Interviewer: Our target is a DUF3303 domain-containing protein from bacteria, and the binder is a 77-residue minibinder.
Target sequence: MNMLYMVTWTLYPETFDEALQYFSQMTVEDDREQLGDAVTLVGRWNDLVSRTGVAILESDDLSAVNAFCLQWQNVCDLTITPVMNDEEVRALGRARPTPPSD
Starting binder sequence: SEEEEEELEELARRLVEAVERPFEEIDETGESPREVFRRAVRAIFELGLSFKHLKGIHRAVFEALRLARERYRELAQ

In silico complex, binder last:
């Protein structure tokens, strides 16, 4: 079963312009090559003013998620956080025990 | 092909130079470790853009960035 990971990053100021230029020349196929076969990019959003961003990755292989993120570690700080979609959250909530009425 | 192999060899030489030369020049230029690192990163990215259609180019570029950061860390502490 595939997991969802939220990756957030902050680009270092010292290399921001160069990283942006390089990323601007990359294609969707370049993204796929970096991600590898085991990781799917669900969506990616960038806040260029703050030099931050967030991506949702889908994978059943946490090592592959880490391998992708480590490619970028020299130009940004990244955090990988496992997350749940709405249906997963709702299913968890339905399965929880009823709170005591005392 | 022979052309792709020659380009890959040239890329490898230039990536090694881009990682090493800025740090070797630091005493001559008076740059801070941060300035040297930034110049190395710029050179590495520019090489990646120049060879962007070569197979494995992104892996090579990001490996070079990793090496440049190791050099930077040694200078900073």
């Amino acid at each position: 079963m595939n997991m969802l990971y939220m990756v957030t990053w902050t680009l270092y100021p010292e290399t921001f312009d160069e990283a942006l230029q390089y990323f601007s020349q990359m294609t969707v196929e370049d993204d796929r090559e970096q991600l590898g076969d085991a990781v799917t990019l669900v969506g990616r959003w960038n806040d260029l003013v703050s030099r931050t961003g967030v991506a949702i990755l889908e994978s059943d292989d946490l090592s592959a998620v880490n391998a992708f993120c480590l490619q970028w570690q020299n130009v940004c700080d990244l955090t990988i956080t496992p997350v749940m979609n709405d249906e997963e959250v709702r299913a968890l909530g339905r399965a929880r025990p009823t709170p005591p009425s005392d | 092909s022979e052309e792709e192999e020659e380009e890959l060899e040239e890329l490898a030489r230039r990536l090694v130079e881009a990682v090493e030369r800025p740090f070797e020049e630091i005493d001559e230029t008076g740059e801070s470790p941060r300035e040297v690192f930034r110049r190395a990163v710029r050179a590495i990215f520019e090489l990646g853009l120049s060879f962007k259609h070569l197979k494995g180019i992104h892996r090579a570029v990001f490996e070079a960035l990793r090496l440049a950061r190791e050099r930077y860390r040694e200078l900073a502490q």

Designer: Every structure and outcome we discuss is computed by a structure prediction model, and none has been checked at the bench.

Interviewer: The first candidate carries Arg38→Tyr + Glu46→Arg + Leu49→Val, all in the binder's helix 2. What do the old residues do?

Designer: Arg38 lies against the target's Glu14, Glu46 has no steady contact, and Leu49 covers target Gln21, Tyr22 and Gln25. Together, the replacements are predicted to be strongly beneficial, so this candidate becomes the reference. Tyr38 now touches target Tyr12, Glu14 and Thr15. Arg46 forms a salt bridge with target Glu18, while Val49 keeps Gln21 and Tyr22 but gives up Gln25. A likely contributor is charge: a glutamate near an acidic target residue has become an arginine. The three effects can't be separated.

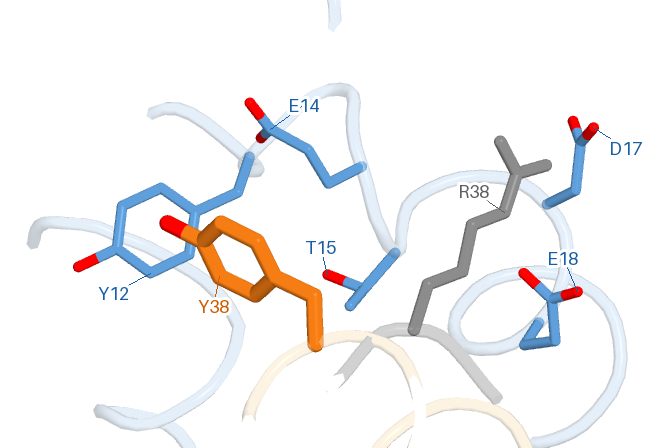
Binder Arg38→Tyr beside target Tyr12, Glu14, Thr15, Asp17 and Glu18, with the old side chain gray, the new one orange and the target's residues blue. Each close-up shows one of several predicted models, with close polar atoms joined by dashes; the text goes by what most predictions agree on, which may be fewer bonds.

Interviewer: Next, Gly48→His + Leu65→Asn, one in helix 2 and one in helix 3.

Designer: In the reference, Gly48 only grazes target Tyr22, and Leu65 reaches target Asn74 through a backbone hydrogen bond. This pair is predicted to be neutral, and the reference stays. His48 does gain contact with target Gln21, Tyr22 and Gln25, and Asn65 adds side-chain contact with Asn74 while keeping the backbone bond. But Val49 loses Gln21 and Tyr22, and Phe45 loses Ala19. Perhaps the bulkier histidine takes over surface its neighbors were already using, so little is gained overall.

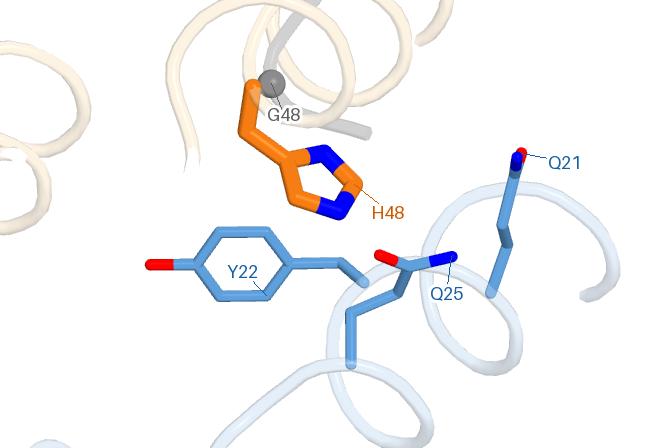
Binder Gly48→His beside target Gln21, Tyr22 and Gln25.

Interviewer: Now Tyr38→Asn + Arg42→His + Lys52→Tyr. What is at stake there?

Designer: Tyr38 touches target Tyr12, Glu14 and Thr15. Arg42, a turn further along helix 2, hydrogen-bonds to the backbone of Glu14 and lies against Thr15 and Glu18. Lys52, in the loop after that helix, rests on Gln25. The combination is predicted to be strongly deleterious, and the reference is kept. The model no longer places the interface with confidence, so there are no new contacts to read. One plausible factor is the loss of arginine's long, charged side chain near acidic Glu18, but any of the three could be responsible.

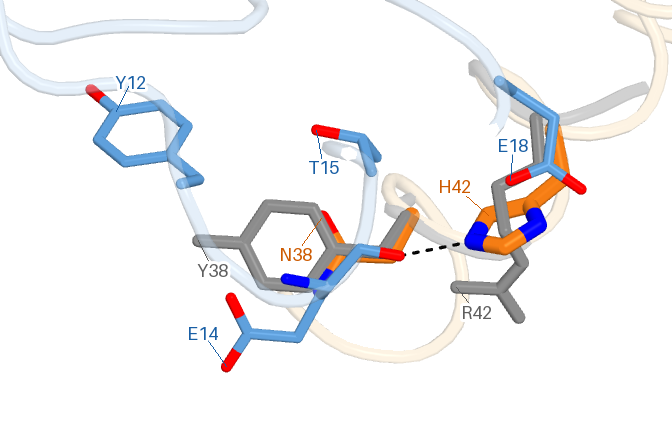
Binder Tyr38→Asn and Arg42→His beside target Tyr12, Glu14, Thr15 and Glu18.

Interviewer: Here is a single replacement, Phe45→Leu, in the middle of helix 2.

Designer: Phe45 sits against target Glu18, Ala19, Tyr22 and Val75. Replacing it alone is predicted to be beneficial, and the candidate becomes the new reference. Leu45 keeps Glu18, Ala19 and Tyr22 and lets go of Val75. Since this is the only change, the credit belongs to it. The contacts, which shrink slightly, don't explain the gain; they show only that a smaller nonpolar side chain is enough to cover this patch.

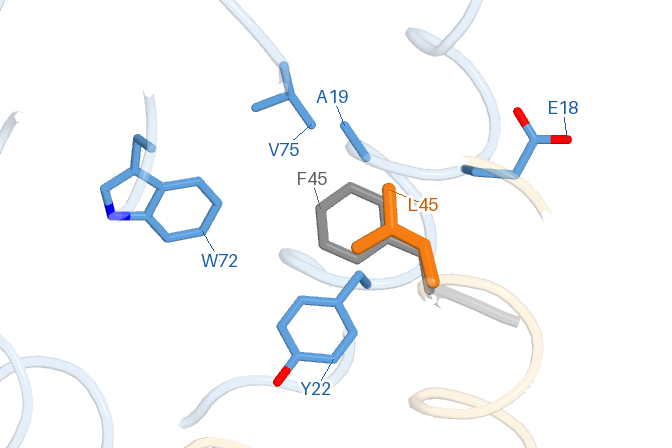
Binder Phe45→Leu beside target Glu18, Ala19, Tyr22, Trp72 and Val75.

Interviewer: What about Arg42→Tyr + Phe62→Tyr?

Designer: Arg42 still holds the backbone of target Glu14 and touches Thr15 and Glu18. Phe62, in helix 3, covers target Tyr22, Gln71 and Trp72. The model's verdict on the pair is that it is predicted to be strongly deleterious, so the reference is unchanged. No dependable interface emerges. Tyrosine at 42 removes a positive charge facing Glu18, which may matter, though the change at 62 could also contribute.

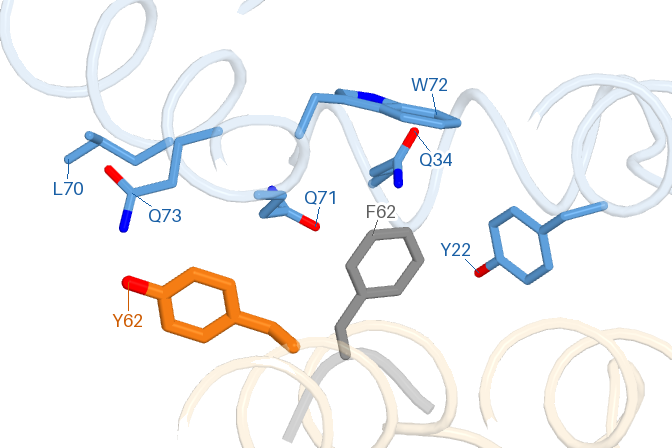
Binder Phe62→Tyr beside target Tyr22, Gln34, Leu70, Gln71, Trp72 and Gln73.

Interviewer: And Arg42→Ser + Ile57→Ala + Phe62→Tyr?

Designer: Arg42 and Phe62 have the roles just described, and Ile57, at the start of helix 3, merely brushes target Tyr22. This candidate, too, is predicted to be strongly deleterious, leaving the reference in place. Again the binding pose is uncertain. Serine is short and uncharged, so it probably can't stand in for Arg42, but position 62 has changed again as well, and the two remain entangled.

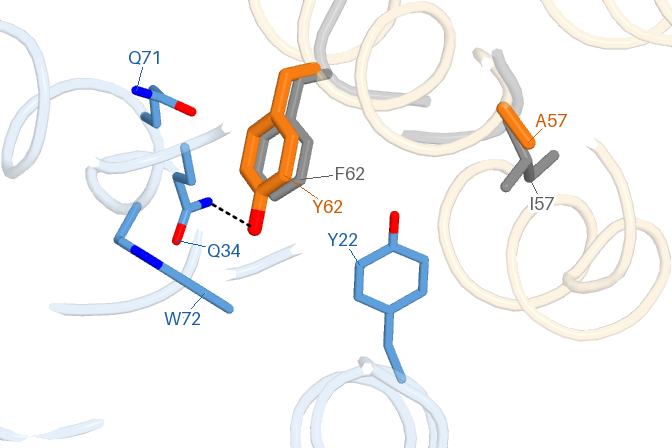
Binder Ile57→Ala and Phe62→Tyr beside target Tyr22, Gln34, Gln71 and Trp72.

Interviewer: The next candidate combines Gly48→Trp + His58→Phe + Arg69→Asp.

Designer: Gly48 has only slight contact with target Tyr22. His58, in helix 3, touches and hydrogen-bonds to both Tyr22 and Asp30. Arg69, further along that helix, contacts Gln73 and Asn74 and hydrogen-bonds to Asn74. Making all three replacements is predicted to be strongly deleterious; the reference holds. The model can't settle on an interface. Phenylalanine's side chain can't make histidine's hydrogen bonds, a likely cost, yet the large tryptophan and the reversed charge at 69 are suspects too.

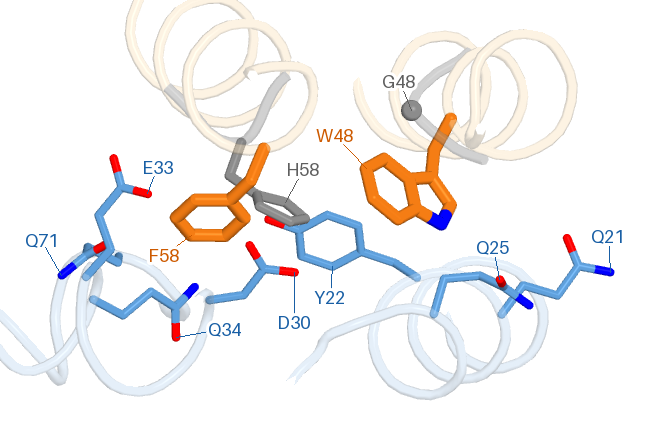
Binder Gly48→Trp and His58→Phe beside target Gln21, Tyr22, Gln25, Asp30, Glu33, Gln34 and Gln71.

Interviewer: Then Tyr38→Lys + Lys52→Gly + Phe62→Met.

Designer: Tyr38 covers target Tyr12, Glu14 and Thr15; Lys52 touches and hydrogen-bonds to Gln25; Phe62 covers Tyr22, Gln71 and Trp72. As a set, these are predicted to be neutral, so the reference doesn't change. Lys38 and Gly52 have only faint contacts, but Met62 keeps all three of phenylalanine's. His58 trades its hydrogen bond to Asp30 for one to Gln34 and also reaches Met26. Gains and losses may simply offset each other, with methionine a fair nonpolar substitute at 62.

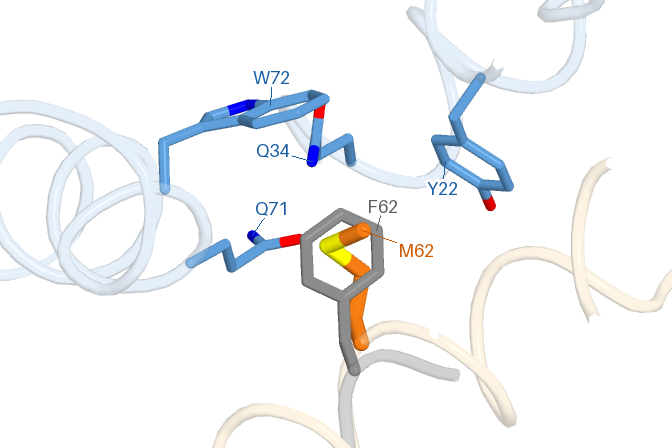
Binder Phe62→Met beside target Tyr22, Gln34, Gln71 and Trp72.

Interviewer: Arg42→Lys + Gly48→Asp keeps the positive charge at 42. Does that matter?

Designer: Arg42 bonds to the backbone of target Glu14 and touches Thr15 and Glu18, while Gly48 hardly meets Tyr22. Even so, the pair is predicted to be strongly deleterious, and the reference remains. Lys42 keeps the hydrogen bond and Glu18 but loses Thr15. Asp48 finds no steady partner. Nearby, Leu45 loses Ala19, and Val49 loses Gln21 and Tyr22. Charge alone at 42 may not be sufficient, but the new aspartate could equally be what disturbs the neighbors.

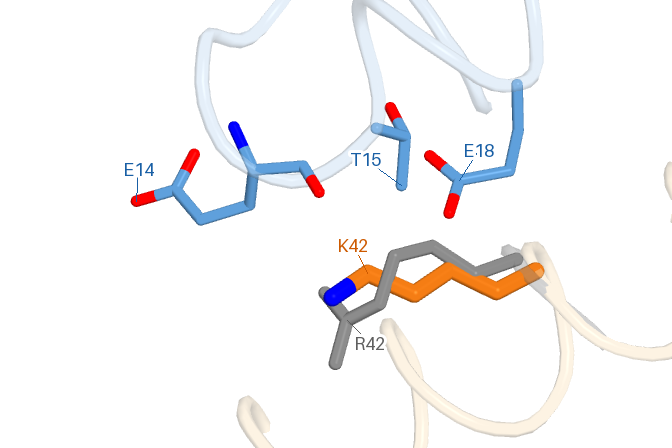
Binder Arg42→Lys beside target Glu14, Thr15 and Glu18.

Interviewer: Now two replacements in helix 3, Phe62→Asn + Leu65→Met.

Designer: Phe62 covers target Tyr22, Gln71 and Trp72, and Leu65 offers its backbone hydrogen bond to Asn74. The pair is predicted to be beneficial and becomes the reference. Asn62 gives up Tyr22 and Trp72 but hydrogen-bonds to Gln71. Met65 keeps the backbone bond and adds side-chain contact with Asn74. Val41 also reaches Asn74, while Arg69 no longer lies against it. A polar side chain facing polar Gln71 is a reasonable explanation, though methionine may deserve some of the credit.

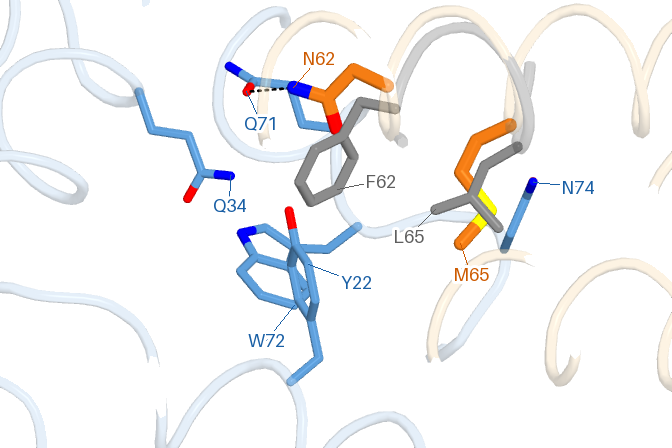
Binder Phe62→Asn and Leu65→Met beside target Tyr22, Gln34, Gln71, Trp72 and Asn74.

Interviewer: How about Glu5→Ala + Lys52→Ala + Ile57→Tyr?

Designer: Glu5, in helix 1, is away from the target. Lys52 touches and hydrogen-bonds to target Gln25, and Ile57 has no steady contact in this reference. The trio is predicted to be beneficial, and it takes over as the reference. Tyr57 now touches Tyr22, Gln25 and Asp30, with hydrogen bonds to the latter two. Ala52 still rests on Gln25. His58 leaves Tyr22 and hydrogen-bonds to Glu33, and Val49 loses Gln25. Tyrosine, both aromatic and polar, probably helps by filling an idle position, but the trial doesn't isolate it.

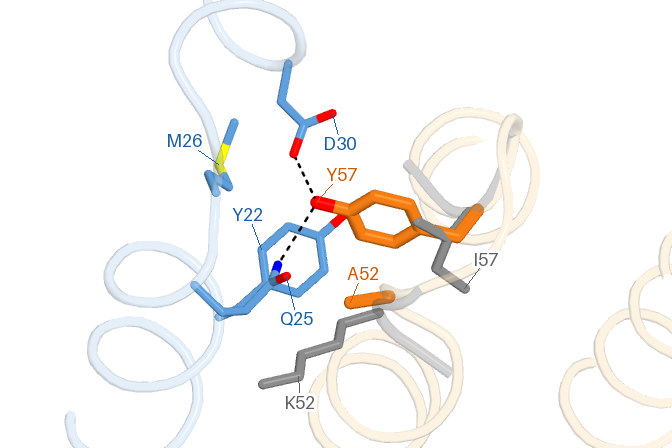
Binder Lys52→Ala and Ile57→Tyr beside target Tyr22, Gln25, Met26 and Asp30.

Interviewer: Next comes Glu20→Arg + His58→Pro.

Designer: Glu20, in helix 1, doesn't touch the target. His58 contacts Asp30 and Glu33 and hydrogen-bonds to Glu33. The prediction for this pair is strongly deleterious, so the reference stands. Pro58 touches Asp30 and makes a backbone hydrogen bond to Tyr22, but the link to Glu33 is gone. Next to it, Tyr57 loses both hydrogen bonds and its contact with Asp30, though Val49 regains Gln25. Proline's nonpolar side chain can't replace histidine's hydrogen bond, which may be part of the cost.

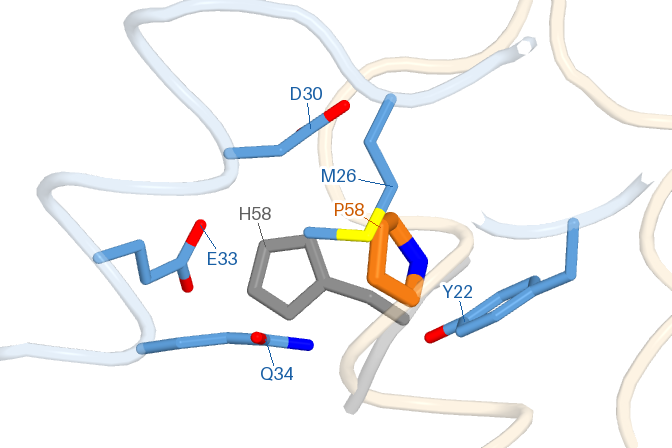
Binder His58→Pro beside target Tyr22, Met26, Asp30, Glu33 and Gln34.

Interviewer: The same proline appears with different partners in Glu4→Asp + Arg21→Glu + His58→Pro.

Designer: Glu4 and Arg21 are both in helix 1, clear of the target, and His58 has the Asp30 and Glu33 contacts I just gave. This version is likewise predicted to be strongly deleterious, and we keep the reference. Neither helix 1 replacement gains a contact. Pro58 retains only Asp30, and Tyr57 again loses its hydrogen bonds to Gln25 and Asp30. The recurring loss of polar contacts makes proline the leading suspect.

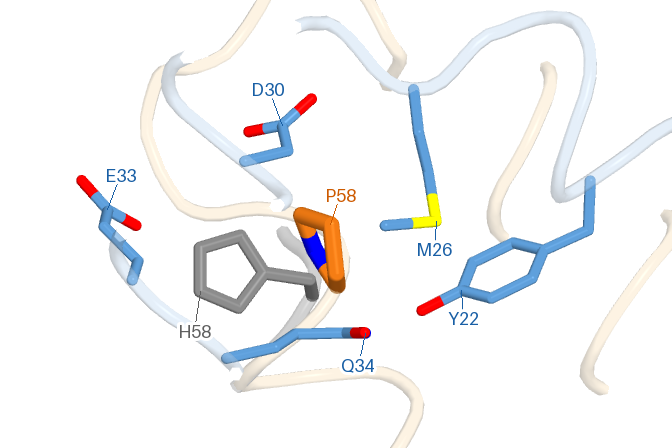
Binder His58→Pro, from the candidate with Glu4→Asp and Arg21→Glu, beside target Tyr22, Met26, Asp30, Glu33 and Gln34.

Interviewer: And in Ala12→Arg + His58→Pro + Arg66→Asn?

Designer: Ala12 in helix 1 and Arg66 in helix 3 are both free of the target; His58 is again the residue at the interface. The outcome is predicted to be strongly deleterious, with no change of reference. Pro58 touches Met26 and Asp30 and has a backbone hydrogen bond to Tyr22, yet Tyr57 loses the same hydrogen bonds as before. Across three sets of partners, proline is the shared change, so the inference against it is stronger, though it was never tested alone.

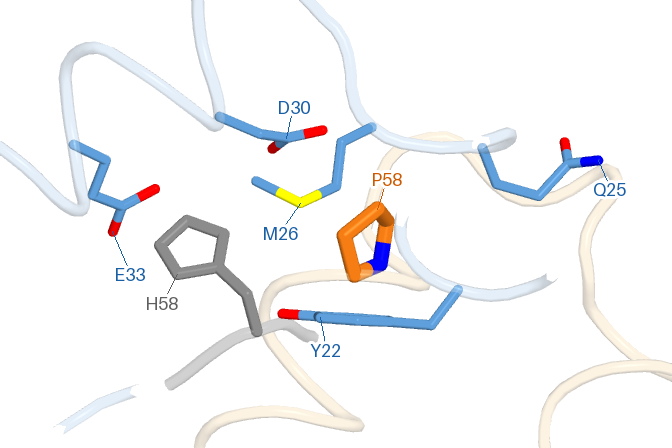
Binder His58→Pro, from the candidate with Ala12→Arg and Arg66→Asn, beside target Tyr22, Gln25, Met26, Asp30 and Glu33.

Interviewer: Consider Leu45→Arg + Arg46→Gln + Met65→Ala.

Designer: Leu45 covers target Glu18, Ala19 and Tyr22. Arg46 has its salt bridge with Glu18, and Met65 meets Asn74 through both backbone and side chain. Changing all three is predicted to be strongly deleterious, and the reference survives. The interface can't be placed reliably. Glutamine has no charge with which to keep the salt bridge, a probable loss, but the blame can't be divided among the three.

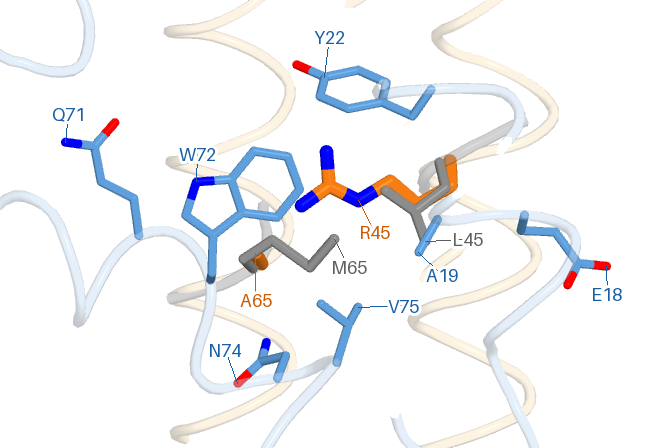
Binder Leu45→Arg and Met65→Ala, laid onto the earlier design's pose, beside target Glu18, Ala19, Tyr22, Gln71, Trp72, Asn74 and Val75.

Interviewer: What of Phe37→Leu + Met65→Tyr?

Designer: Both old residues meet target Asn74: Phe37 from helix 2, and Met65 from helix 3 with its backbone bond and side chain. The two replacements are predicted to be strongly deleterious together, so the reference is retained. With no trustworthy pose, the contacts can't tell us why. Tyrosine's bulk at 65 is one possibility, and the smaller side chain at 37 is another.

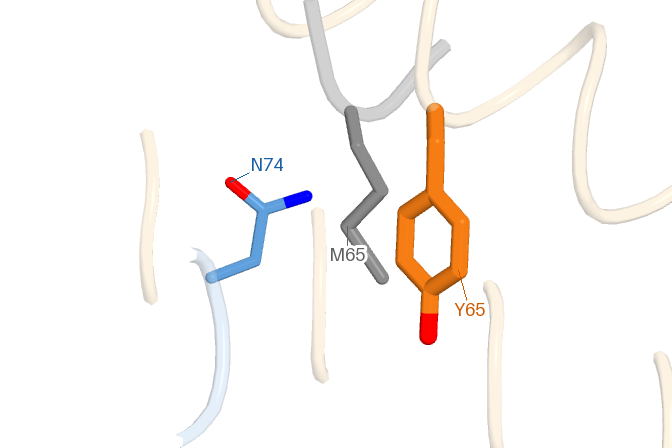
Binder Met65→Tyr beside target Asn74.

Interviewer: And Val41→Ile + Arg42→Gln + Arg46→Ile, all in helix 2?

Designer: Val41 touches target Thr15 and Asn74, Arg42 holds the backbone of Glu14 and contacts Thr15 and Glu18, and Arg46 bridges to Glu18. This trio is predicted to be strongly deleterious, and the reference is not replaced. The modelled interface is again unreliable. Two positive charges near Glu18 disappear at once, which is the likeliest reason, although isoleucine at 41 can't be cleared.

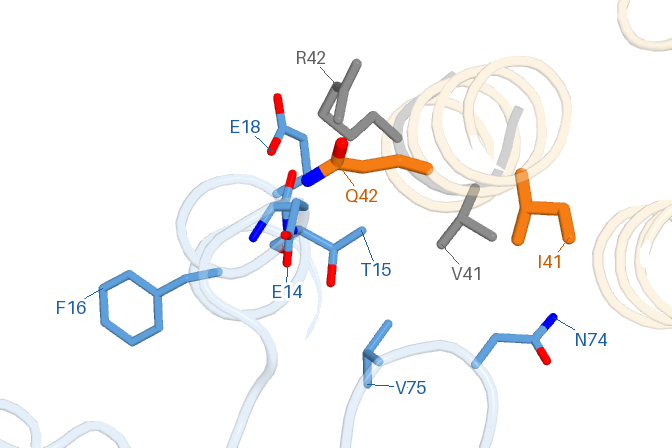
Binder Val41→Ile and Arg42→Gln beside target Glu14, Thr15, Phe16, Glu18, Asn74 and Val75, with the variant laid onto the earlier design's pose.

Interviewer: So which design finishes as the best?

Designer: It is the reference that gained Tyr57, Ala52 and Ala5. It is predicted to be far better than the starting design, and its modelled interface is confident.
Final binder sequence: SEEEAEELEELARRLVEAVERPFEEIDETGESPREVFYRAVRAILRLGVSFAHLKGYHRAVNEAMRLARERYRELAQ

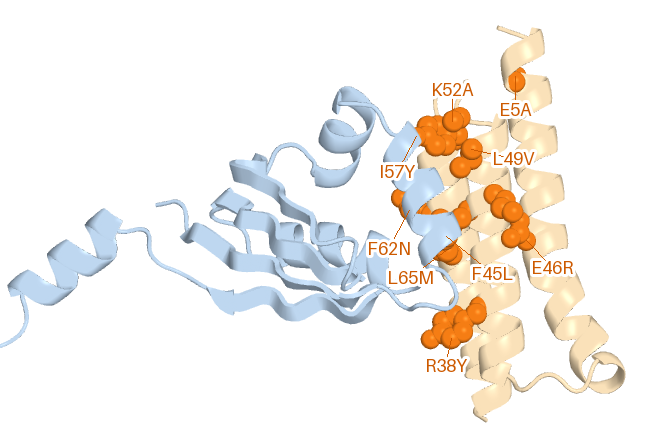
The whole final complex, with the target pale blue, the binder pale orange and the side chains that differ from the start shown as orange spheres.

Interviewer: What does this target seem to want from a binder?

Designer: The predictions favor positive charge along helix 2, facing the target's Glu14 and Glu18. Arginine at 42 is the steadiest feature: histidine, tyrosine, serine, lysine and glutamine all appear in strongly deleterious candidates, though always with other replacements. Arginine at 46 is also favored, for its salt bridge with Glu18.

Between those arginines, position 45 favors a modest nonpolar side chain. Leucine over phenylalanine is the one preference tested alone. Valine serves at 41 and 49. Position 38 is more tolerant: tyrosine belongs to the best design, but lysine appears in a neutral candidate.

On helix 3, the favored side chains are mostly polar. Tyr57 bonds to target Gln25 and Asp30, His58 to Glu33, and Asn62 to Gln71. Methionine at 65 accompanies a gain beside Asn74, while alanine and tyrosine there appear only in poor combinations. Arg69 contacts Gln73 and Asn74, and the one candidate with aspartate there fares badly.

Interviewer: And what should a designer avoid?

Designer: The predictions argue most clearly against proline at 58, and they give reason for caution about removing Arg42 or Arg46. Bulk or negative charge at 48 also looks risky, since tryptophan and aspartate both appear in poor candidates, while histidine is at best neutral. At 52, a small residue seems sufficient. Most of these lessons come from combined replacements, so they are leads to test one at a time.